# A helical minibinder on the loops of an AMP-binding enzyme

The surface this binder covers, on an AMP-binding enzyme from Pseudomonadota, consists of the end of a helix, the edge of a strand and two neighboring loops. One loop presents a histidine, and the other a proline and a phenylalanine. The 88-residue minibinder lies across them with its second and third helices. All structures and binding outcomes here come from computational prediction, and none has been measured.

Target sequence: MVIVSGFNVYPNEIEATVTAAHGVAECACIGVPSDKTGEALRVYVVKAPFAEASADDIIAHCRTELAGYKVPRQIVFVDALPKSNVGKILRRELRKLAEG

Starting binder: SSAEEDEAERLFAADPQIKDGLKRFRKMGGVKAKGISAKKLRDFKADLKAYVKRRLRKNPGDPKIVKLLRAVKRVKLKRLRALIRAAQ

Predicted complex (target, then binder):
Amino acid sequence: MVIVSGFNVYPNEIEATVTAAHGVAECACIGVPSDKTGEALRVYVVKAPFAEASADDIIAHCRTELAGYKVPRQIVFVDALPKSNVGKILRRELRKLAEG
Amino acid sequence: SSAEEDEAERLFAADPQIKDGLKRFRKMGGVKAKGISAKKLRDFKADLKAYVKRRLRKNPGDPKIVKLLRAVKRVKLKRLRALIRAAQ
Repeated sequence: MVIVSGFNVYPNEIEATVTAAHGVAECACIGVPSDKTGEALRVYVVKAPFAEASADDIIAHCRTELAGYKVPRQIVFVDALPKSNVGKILRRELRKLAEG
Repeated sequence: SSAEEDEAERLFAADPQIKDGLKRFRKMGGVKAKGISAKKLRDFKADLKAYVKRRLRKNPGDPKIVKLLRAVKRVKLKRLRALIRAAQ
């Protein structure tokens, strides 16, 4: 759970919406510290092959589906998401990278 | 037809960028522990078509790229899924 301006935001809802956007193969949502909102949503996205996905297009998609405070602050494109031996996305590793 | 889809298979295997894209897309499906959804497969075909169209615009009239675009347009989703699953 991420708290944005005092509202509870659940990463799975955000991830489901982003994954439905065109050009997204998979994604992971984390909260990052924000002076203005307490936390802000960051979504790491692996693009589908041949897709021309932009952060603006993904955010626009989210604005049509989600309340404003649930819309990601930032989209970060990555080649791969960190995963366990059984394929579970390791959000702890993403939070460690965000702290760097 | 089956002959047209066999031609598509040869053309995709001969193109390094498309071959790599099929391989990468297969790995994404396996990583999710599920097969590729019908929507994601349709999106992949559409994105591949757009990619080949962009290559044709940069090389107008190139007969290899014209054949490739035709192959992408004609390949059925069932065959495309099989090619993705077989990609190395």

Mutations always refer to the binder, and each variant is made from, and compared with, the best design so far.

## Helices 2 and 3 across the target loops

G21T/K32R is far inferior to the starting design by the score. Binder Gly21 sits in helix 2, just grazing target Pro49 and Phe50, while Lys32, in the following loop, hydrogen bonds to the backbone of target Ala25. The variant cannot be placed reliably on the target. A branched threonine may crowd the space that glycine leaves open, though the arginine could also contribute.

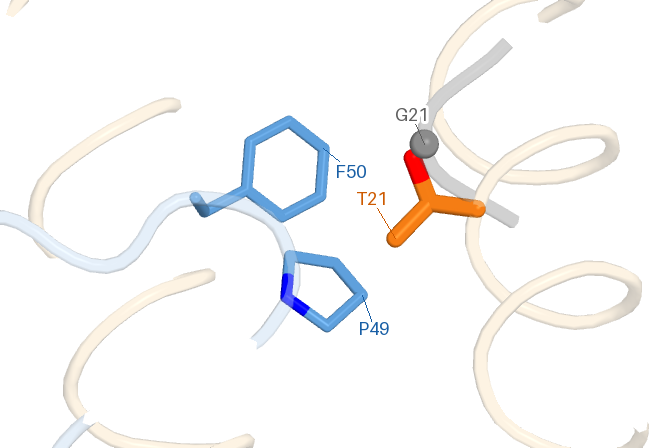
G21T beside target Pro49 and Phe50, with the old side chain gray, the new one orange and target residues blue, as in all close-ups. In every panel, a dashed line is a polar contact in that particular model; the text follows the consensus of the predictions, so the two can differ.

With K40F/R54N, the score is essentially unchanged. In helix 3, Lys40 hydrogen bonds to the backbone of target Thr19 and Val24, whereas phenylalanine only brushes Thr19. Asn54 gives up the packing and salt bridge that arginine makes with target Glu52. These polar contacts seem dispensable here, perhaps because water competes for them. The starting design stays.

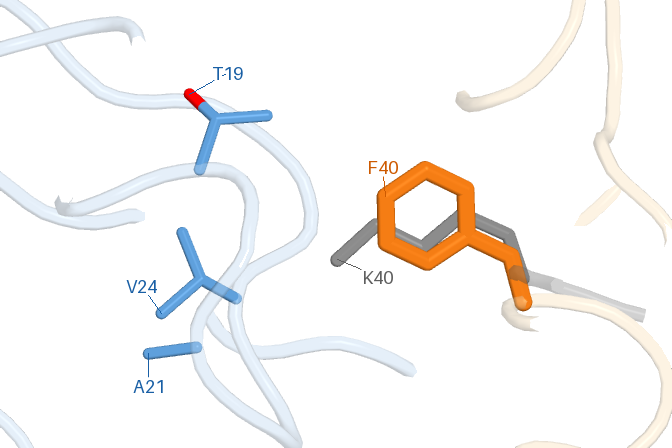
K40F with target Thr19, Ala21 and Val24.

F25I/D43E/L48I comes out inferior. Each new side chain keeps its predecessor's partner on the target: Ile25 meets Pro49, Glu43 meets His22 and Ile48 meets Phe50. Binder Asp47, however, stops packing against His22. The contacts explain little, although isoleucine's branch near the backbone may fit these helical positions less well.

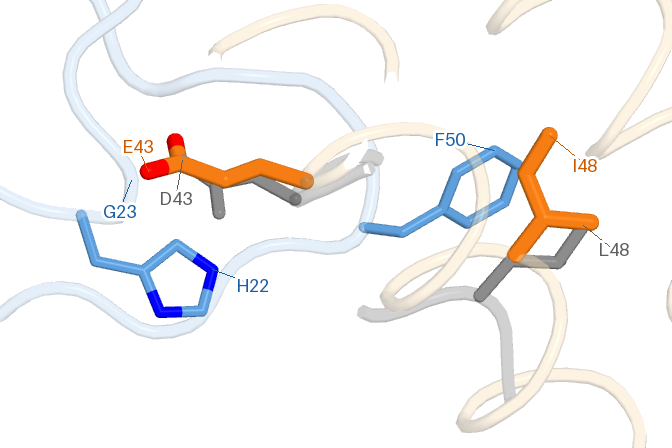
D43E and L48I with target His22, Gly23 and Phe50.

F12L/G35D is level with the starting design by the score. Neither position 12 in helix 1 nor position 35 in the loop keeps up a contact with the target, before or after mutation. The pair appears tolerated but is not carried forward.

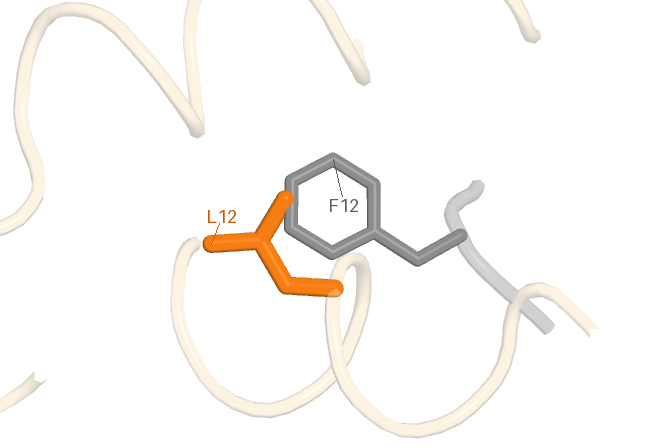
F12L, with no target residue near enough to draw.

By the score, G21A/D43N is far inferior. Gly21's light touch on target Pro49 and Phe50 and Asp43's packing on target His22 give way to a complex with no dependable arrangement. Even a methyl group may be too much at binder position 21, but the loss of charge at 43 is an equally untested explanation.

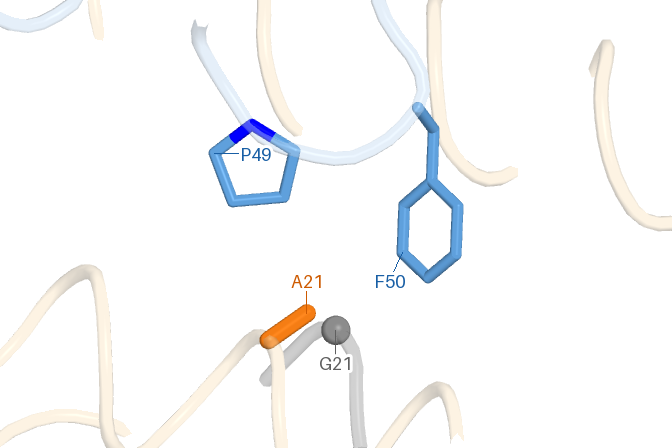
G21A next to target Pro49 and Phe50.

## Positions 28 and 43 around the target strand

G29M/D43W is superior by the score and becomes the best design so far. Position 29, in helix 2, has no lasting target contact as either residue. At 43, aspartate lies against target His22, whereas tryptophan packs on target Ala25, Ala48 and Pro49, a nonpolar patch that plausibly suits its broad ring.

The binder also shifts. Its Met28 gains packing on target Glu26 and a backbone hydrogen bond to target Lys83, and its Val31 reaches target Asn85. Hydrogen bonds from binder Lys40 to the target backbone and from Asp47 to His22 are lost. Tryptophan is the more visible contributor, but methionine may help by stiffening the helix.

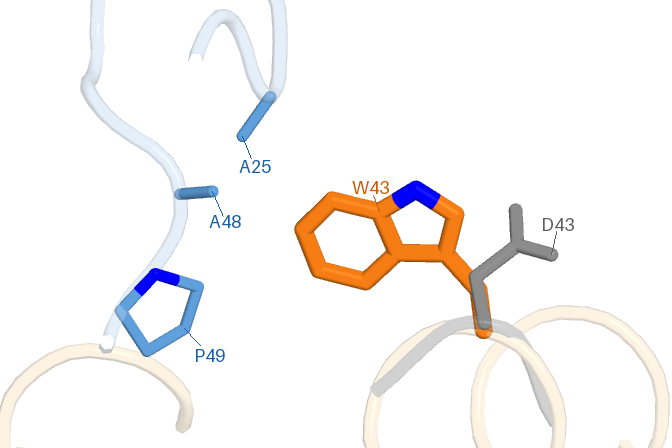
D43W with target Ala25, Ala48 and Pro49, the old binder overlaid on the new pose.

G21L/M28L/W43N proves far inferior to that design, with no trustworthy binding arrangement. It puts bulk where Gly21 skims target Pro49 and Phe50, replaces the methionine lying on target Ala25, Glu26 and Val46, and removes the tryptophan from its patch. Any of these could matter, though crowding at 21 would fit the earlier results.

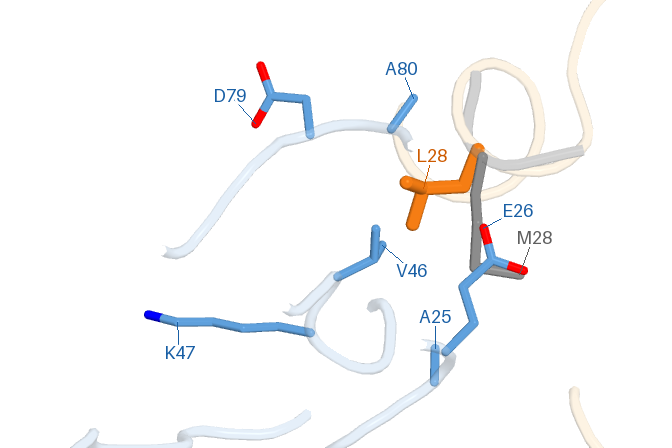
M28L overlaid on the earlier pose, near target Ala25, Glu26, Val46 and Lys47.

The score also rates M28F/W43G inferior. Phe28 retains methionine's packing partners but loses the backbone hydrogen bond to target Lys83, and Gly43 hardly reaches target His22. The binder moves, recovering the starting hydrogen bonds of Lys40 and Asp47. It loses Val31's contact with target Asn85, Lys32's with target Gly87 and Asp47's hydrogen bond to the Phe50 backbone. This partial return suggests that tryptophan helps set the shifted position.

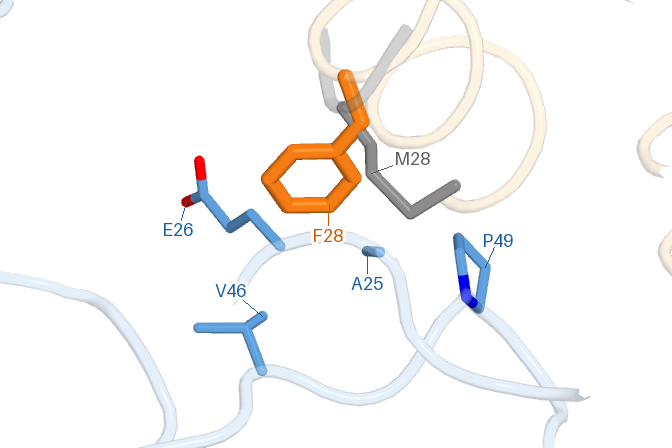
M28F with target Ala25, Glu26, Val46 and Pro49, the old binder overlaid on the new pose.

## The end of helix 2 and position 40

G30A/V31K/K40R is superior by the score, so all three mutations join the best design so far. Position 30 stays clear of the target, though alanine generally favors a helix more than glycine does. Lys31 trades valine's packing on target Asn85 for a spot near the like-charged target Lys83, hardly an obvious benefit. Arg40 hydrogen bonds to the backbone of target Thr19, where lysine had no stable contact.

The binder shifts again, bringing Trp43 onto target Ala21 and His22. Its Met28 gains target Ala48 and leaves Glu26, Val46 and Lys83. The credit cannot be assigned to a single mutation.

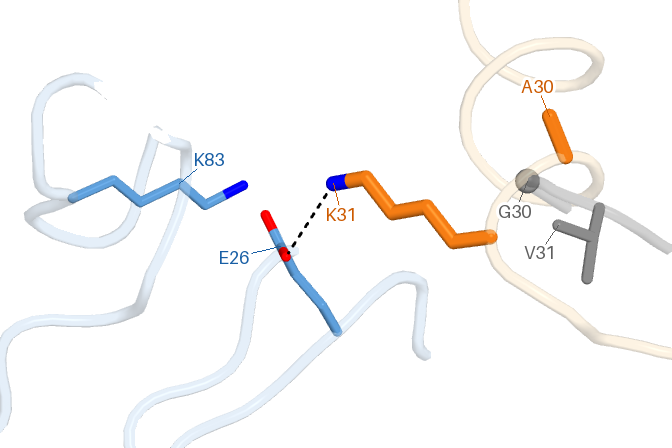
V31K and G30A with target Glu26 and Lys83, the old binder overlaid on the new pose.

Q17V/R40Q is inferior by the score. Position 17 in helix 2 only skims target Phe50 either way, while the shorter, neutral Gln40 loses arginine's hydrogen bond to target Thr19. That bond may matter in this arrangement, even though the starting design tolerates phenylalanine at 40. Valine's weaker helix preference is another possible cause.

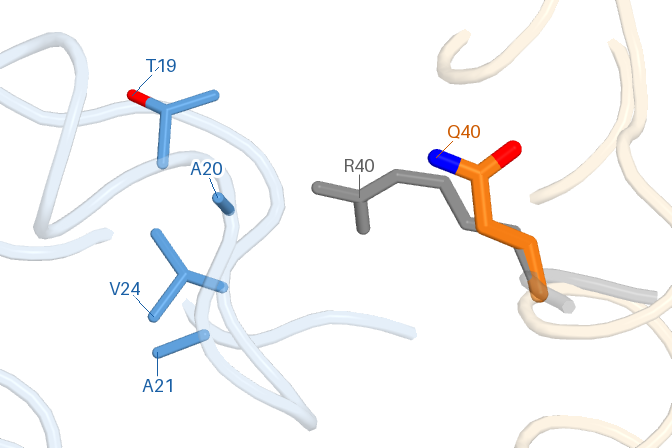
R40Q with target Thr19, Ala20, Ala21 and Val24.

For K31E/Y51H the score barely moves, and the best design so far stands. Glu31 forms a salt bridge with target Lys83 but sits near target Glu26, so either charge at this position has an unfavorable neighbor. In helix 3, His51 packs on target Phe50 as tyrosine does, suggesting that a smaller ring can serve.

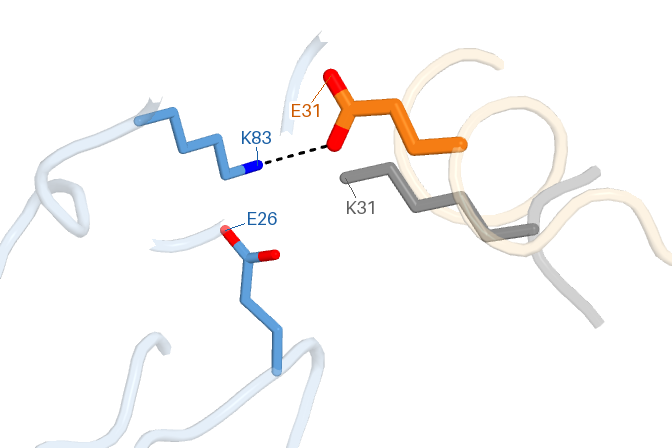
K31E with target Glu26 and Lys83.

## The pocket around target Phe50

D47W/L48V is far inferior by the score. Binder Asp47 hydrogen bonds to target His22 and packs against His22, Phe50 and Ala51, while the adjacent Leu48 rests on Phe50. The variant finds no convincing position on the target. Tryptophan may be too large for aspartate's niche, and valine shortens the side chain beside it, so both are suspects.

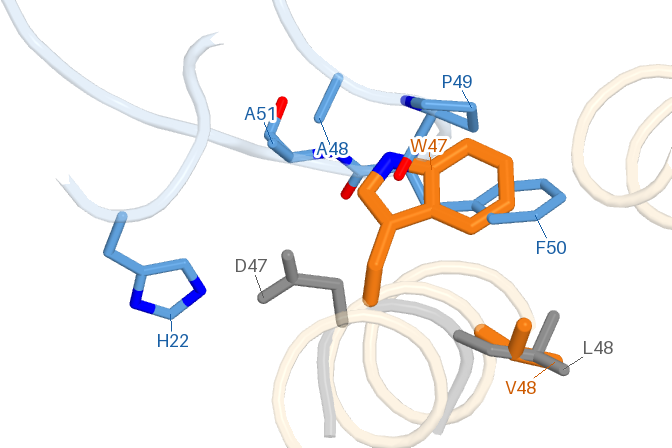
D47W and L48V overlaid on the earlier pose, with target His22 and Ala48 through Ala51.

The score places F25T/K32E/L48A as inferior. Thr25 keeps only a trace of phenylalanine's packing on target Pro49, Glu32 loses lysine's faint contact with target Thr19 and Ala25, and Ala48 still meets target Phe50 with a much smaller side chain.

Elsewhere, binder Ile18 packs on Phe50, Phe44 packs on Pro49 and Arg24 hydrogen bonds to the backbone of target Lys47. Met28 loses target Ala48, however, and Asp47 loses target Ala51. The new contacts apparently do not make up for thinner nonpolar cover.

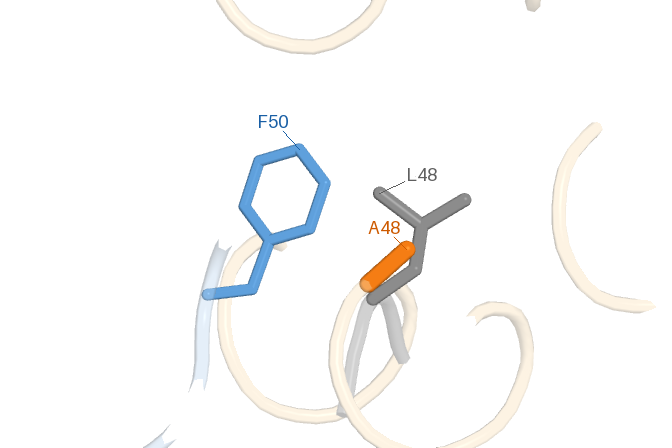
L48A beside target Phe50.

K32V/L48G turns out far inferior and yields no reliable complex. Lys32 has only its marginal contact with target Thr19 and Ala25 to lose, whereas Leu48 packs directly on target Phe50. Glycine removes that side chain and can loosen helix 3, making it the likelier cause, though it is not tested alone.

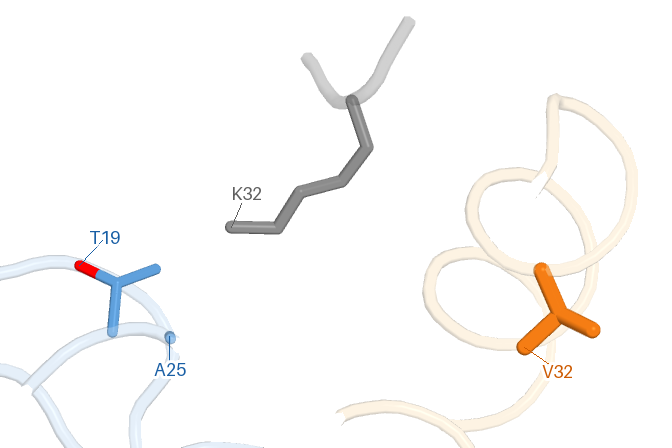
K32V overlaid on the earlier pose, with target Thr19 and Ala25.

By the score, I18E/K31E is far inferior too. Glu31 again pairs with target Lys83 and lies near Glu26, just as in the neutral K31E/Y51H variant, which points toward I18E. Position 18 in helix 2 touches target Phe50 only lightly as either residue, so the contacts do not explain the drop. A charge may be costly beside that ring or may disturb the binder's own core.

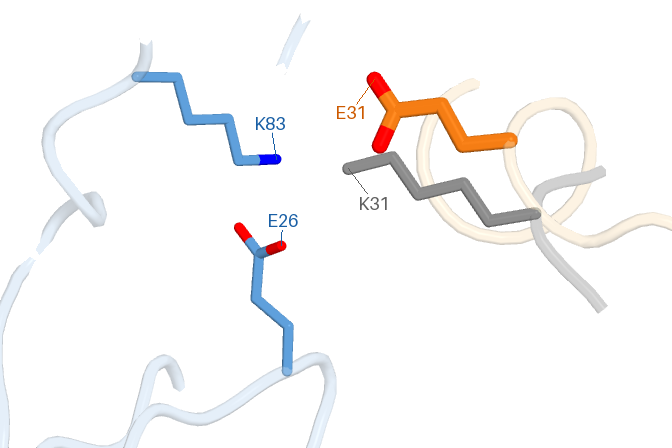
K31E between target Glu26 and Lys83.

## The helix faces over target His22 and Pro49

G21A/W43D is far inferior to the best design so far. Binder Ala21 now packs on target Pro49 and Phe50, which glycine only grazes, and Asp43 keeps tryptophan's contact with target His22 but not with target Ala21. Binder Phe44 switches from Phe50 to Pro49, Met28 loses target Ala48, and Lys39 gains a hydrogen bond to the backbone of target Ala20. The added methyl may wedge the surfaces apart, although removing tryptophan could account for part of the loss.

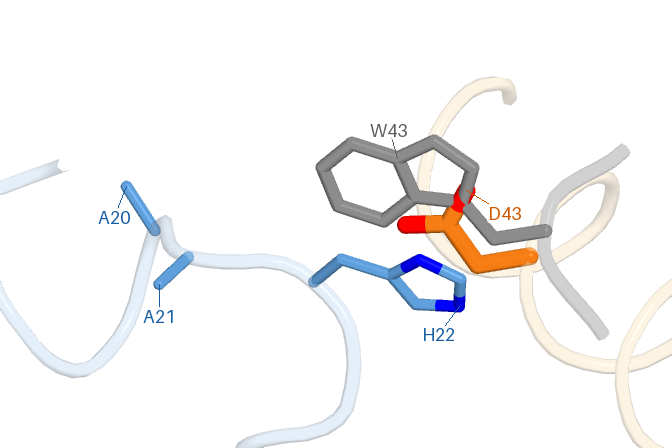
W43D with target Ala20, Ala21 and His22.

M28Q/N59D is superior by the score and is carried forward. Met28 packs on target Ala25 and Ala48; glutamine keeps Ala25 and adds a hydrogen bond to the backbone of target Lys47. Binder Phe44 also gains packing on target Pro49. Position 59, in a loop, makes no sustained target contact before or after. Glutamine's similar reach and polar tip offer the more direct explanation, but an indirect effect of Asp59 remains possible.

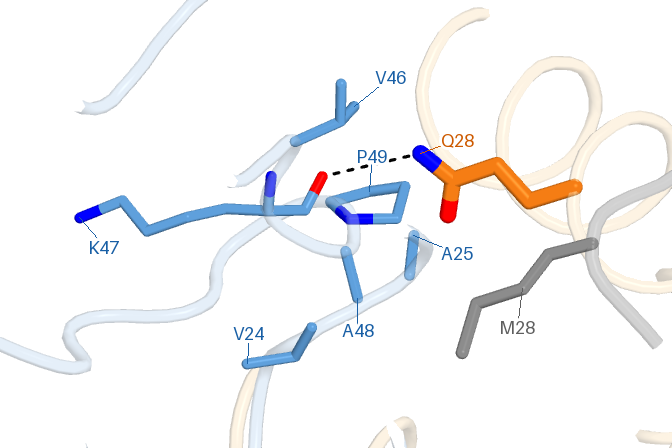
M28Q with target Val24, Ala25 and Val46 through Pro49.

## What this surface wants from a binder

The best design overall carries M28Q/G29M/G30A/V31K/K40R/D43W/N59D. It is far superior to the starting design by the score, and its interface is predicted with confidence.

Final binder: SSAEEDEAERLFAADPQIKDGLKRFRKQMAKKAKGISAKRLRWFKADLKAYVKRRLRKDPGDPKIVKLLRAVKRVKLKRLRALIRAAQ

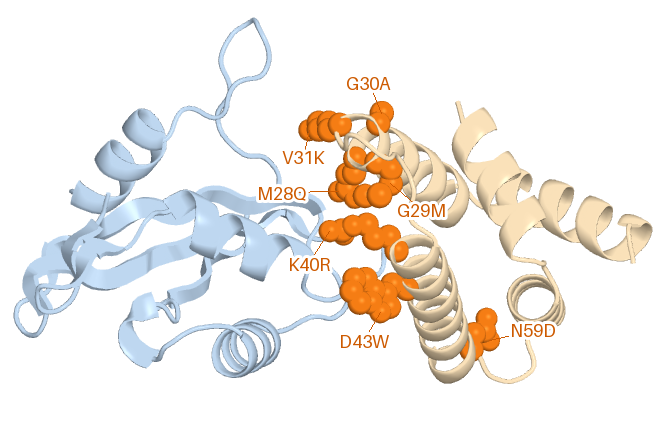
The final complex, with the target pale blue, the binder pale orange and side chains that differ from the start as orange spheres.

The predictions favor a nonpolar cradle for target Pro49 and Phe50, built from binder Phe25, Phe44, Leu48 and a ring at 51, with Arg24 alongside Pro49. They also favor glycine at 21, presumably to leave room, and isoleucine at 18. At target His22, the preferred pairing is a large aromatic at binder position 43 and a small hydrogen-bonding aspartate at 47.

Around that center, the predictions favor polar side chains that reach the target backbone: Gln28 to Lys47, Arg40 to Thr19 and Val24, and Lys32 to Ala25. Binder Lys31 ends up in a salt bridge with target Glu26, though either charge seems acceptable there, and Arg54's salt bridge with target Glu52 looks optional in the starting design.

The changes to avoid, judging by these predictions, are a side chain at 21, a negative charge at 18, bulk at 47, smaller residues at 25 or 43, and a shorter or beta-branched replacement for Leu48. Each appears only alongside other mutations, so the recurring patterns at 21 and 48 are the best supported.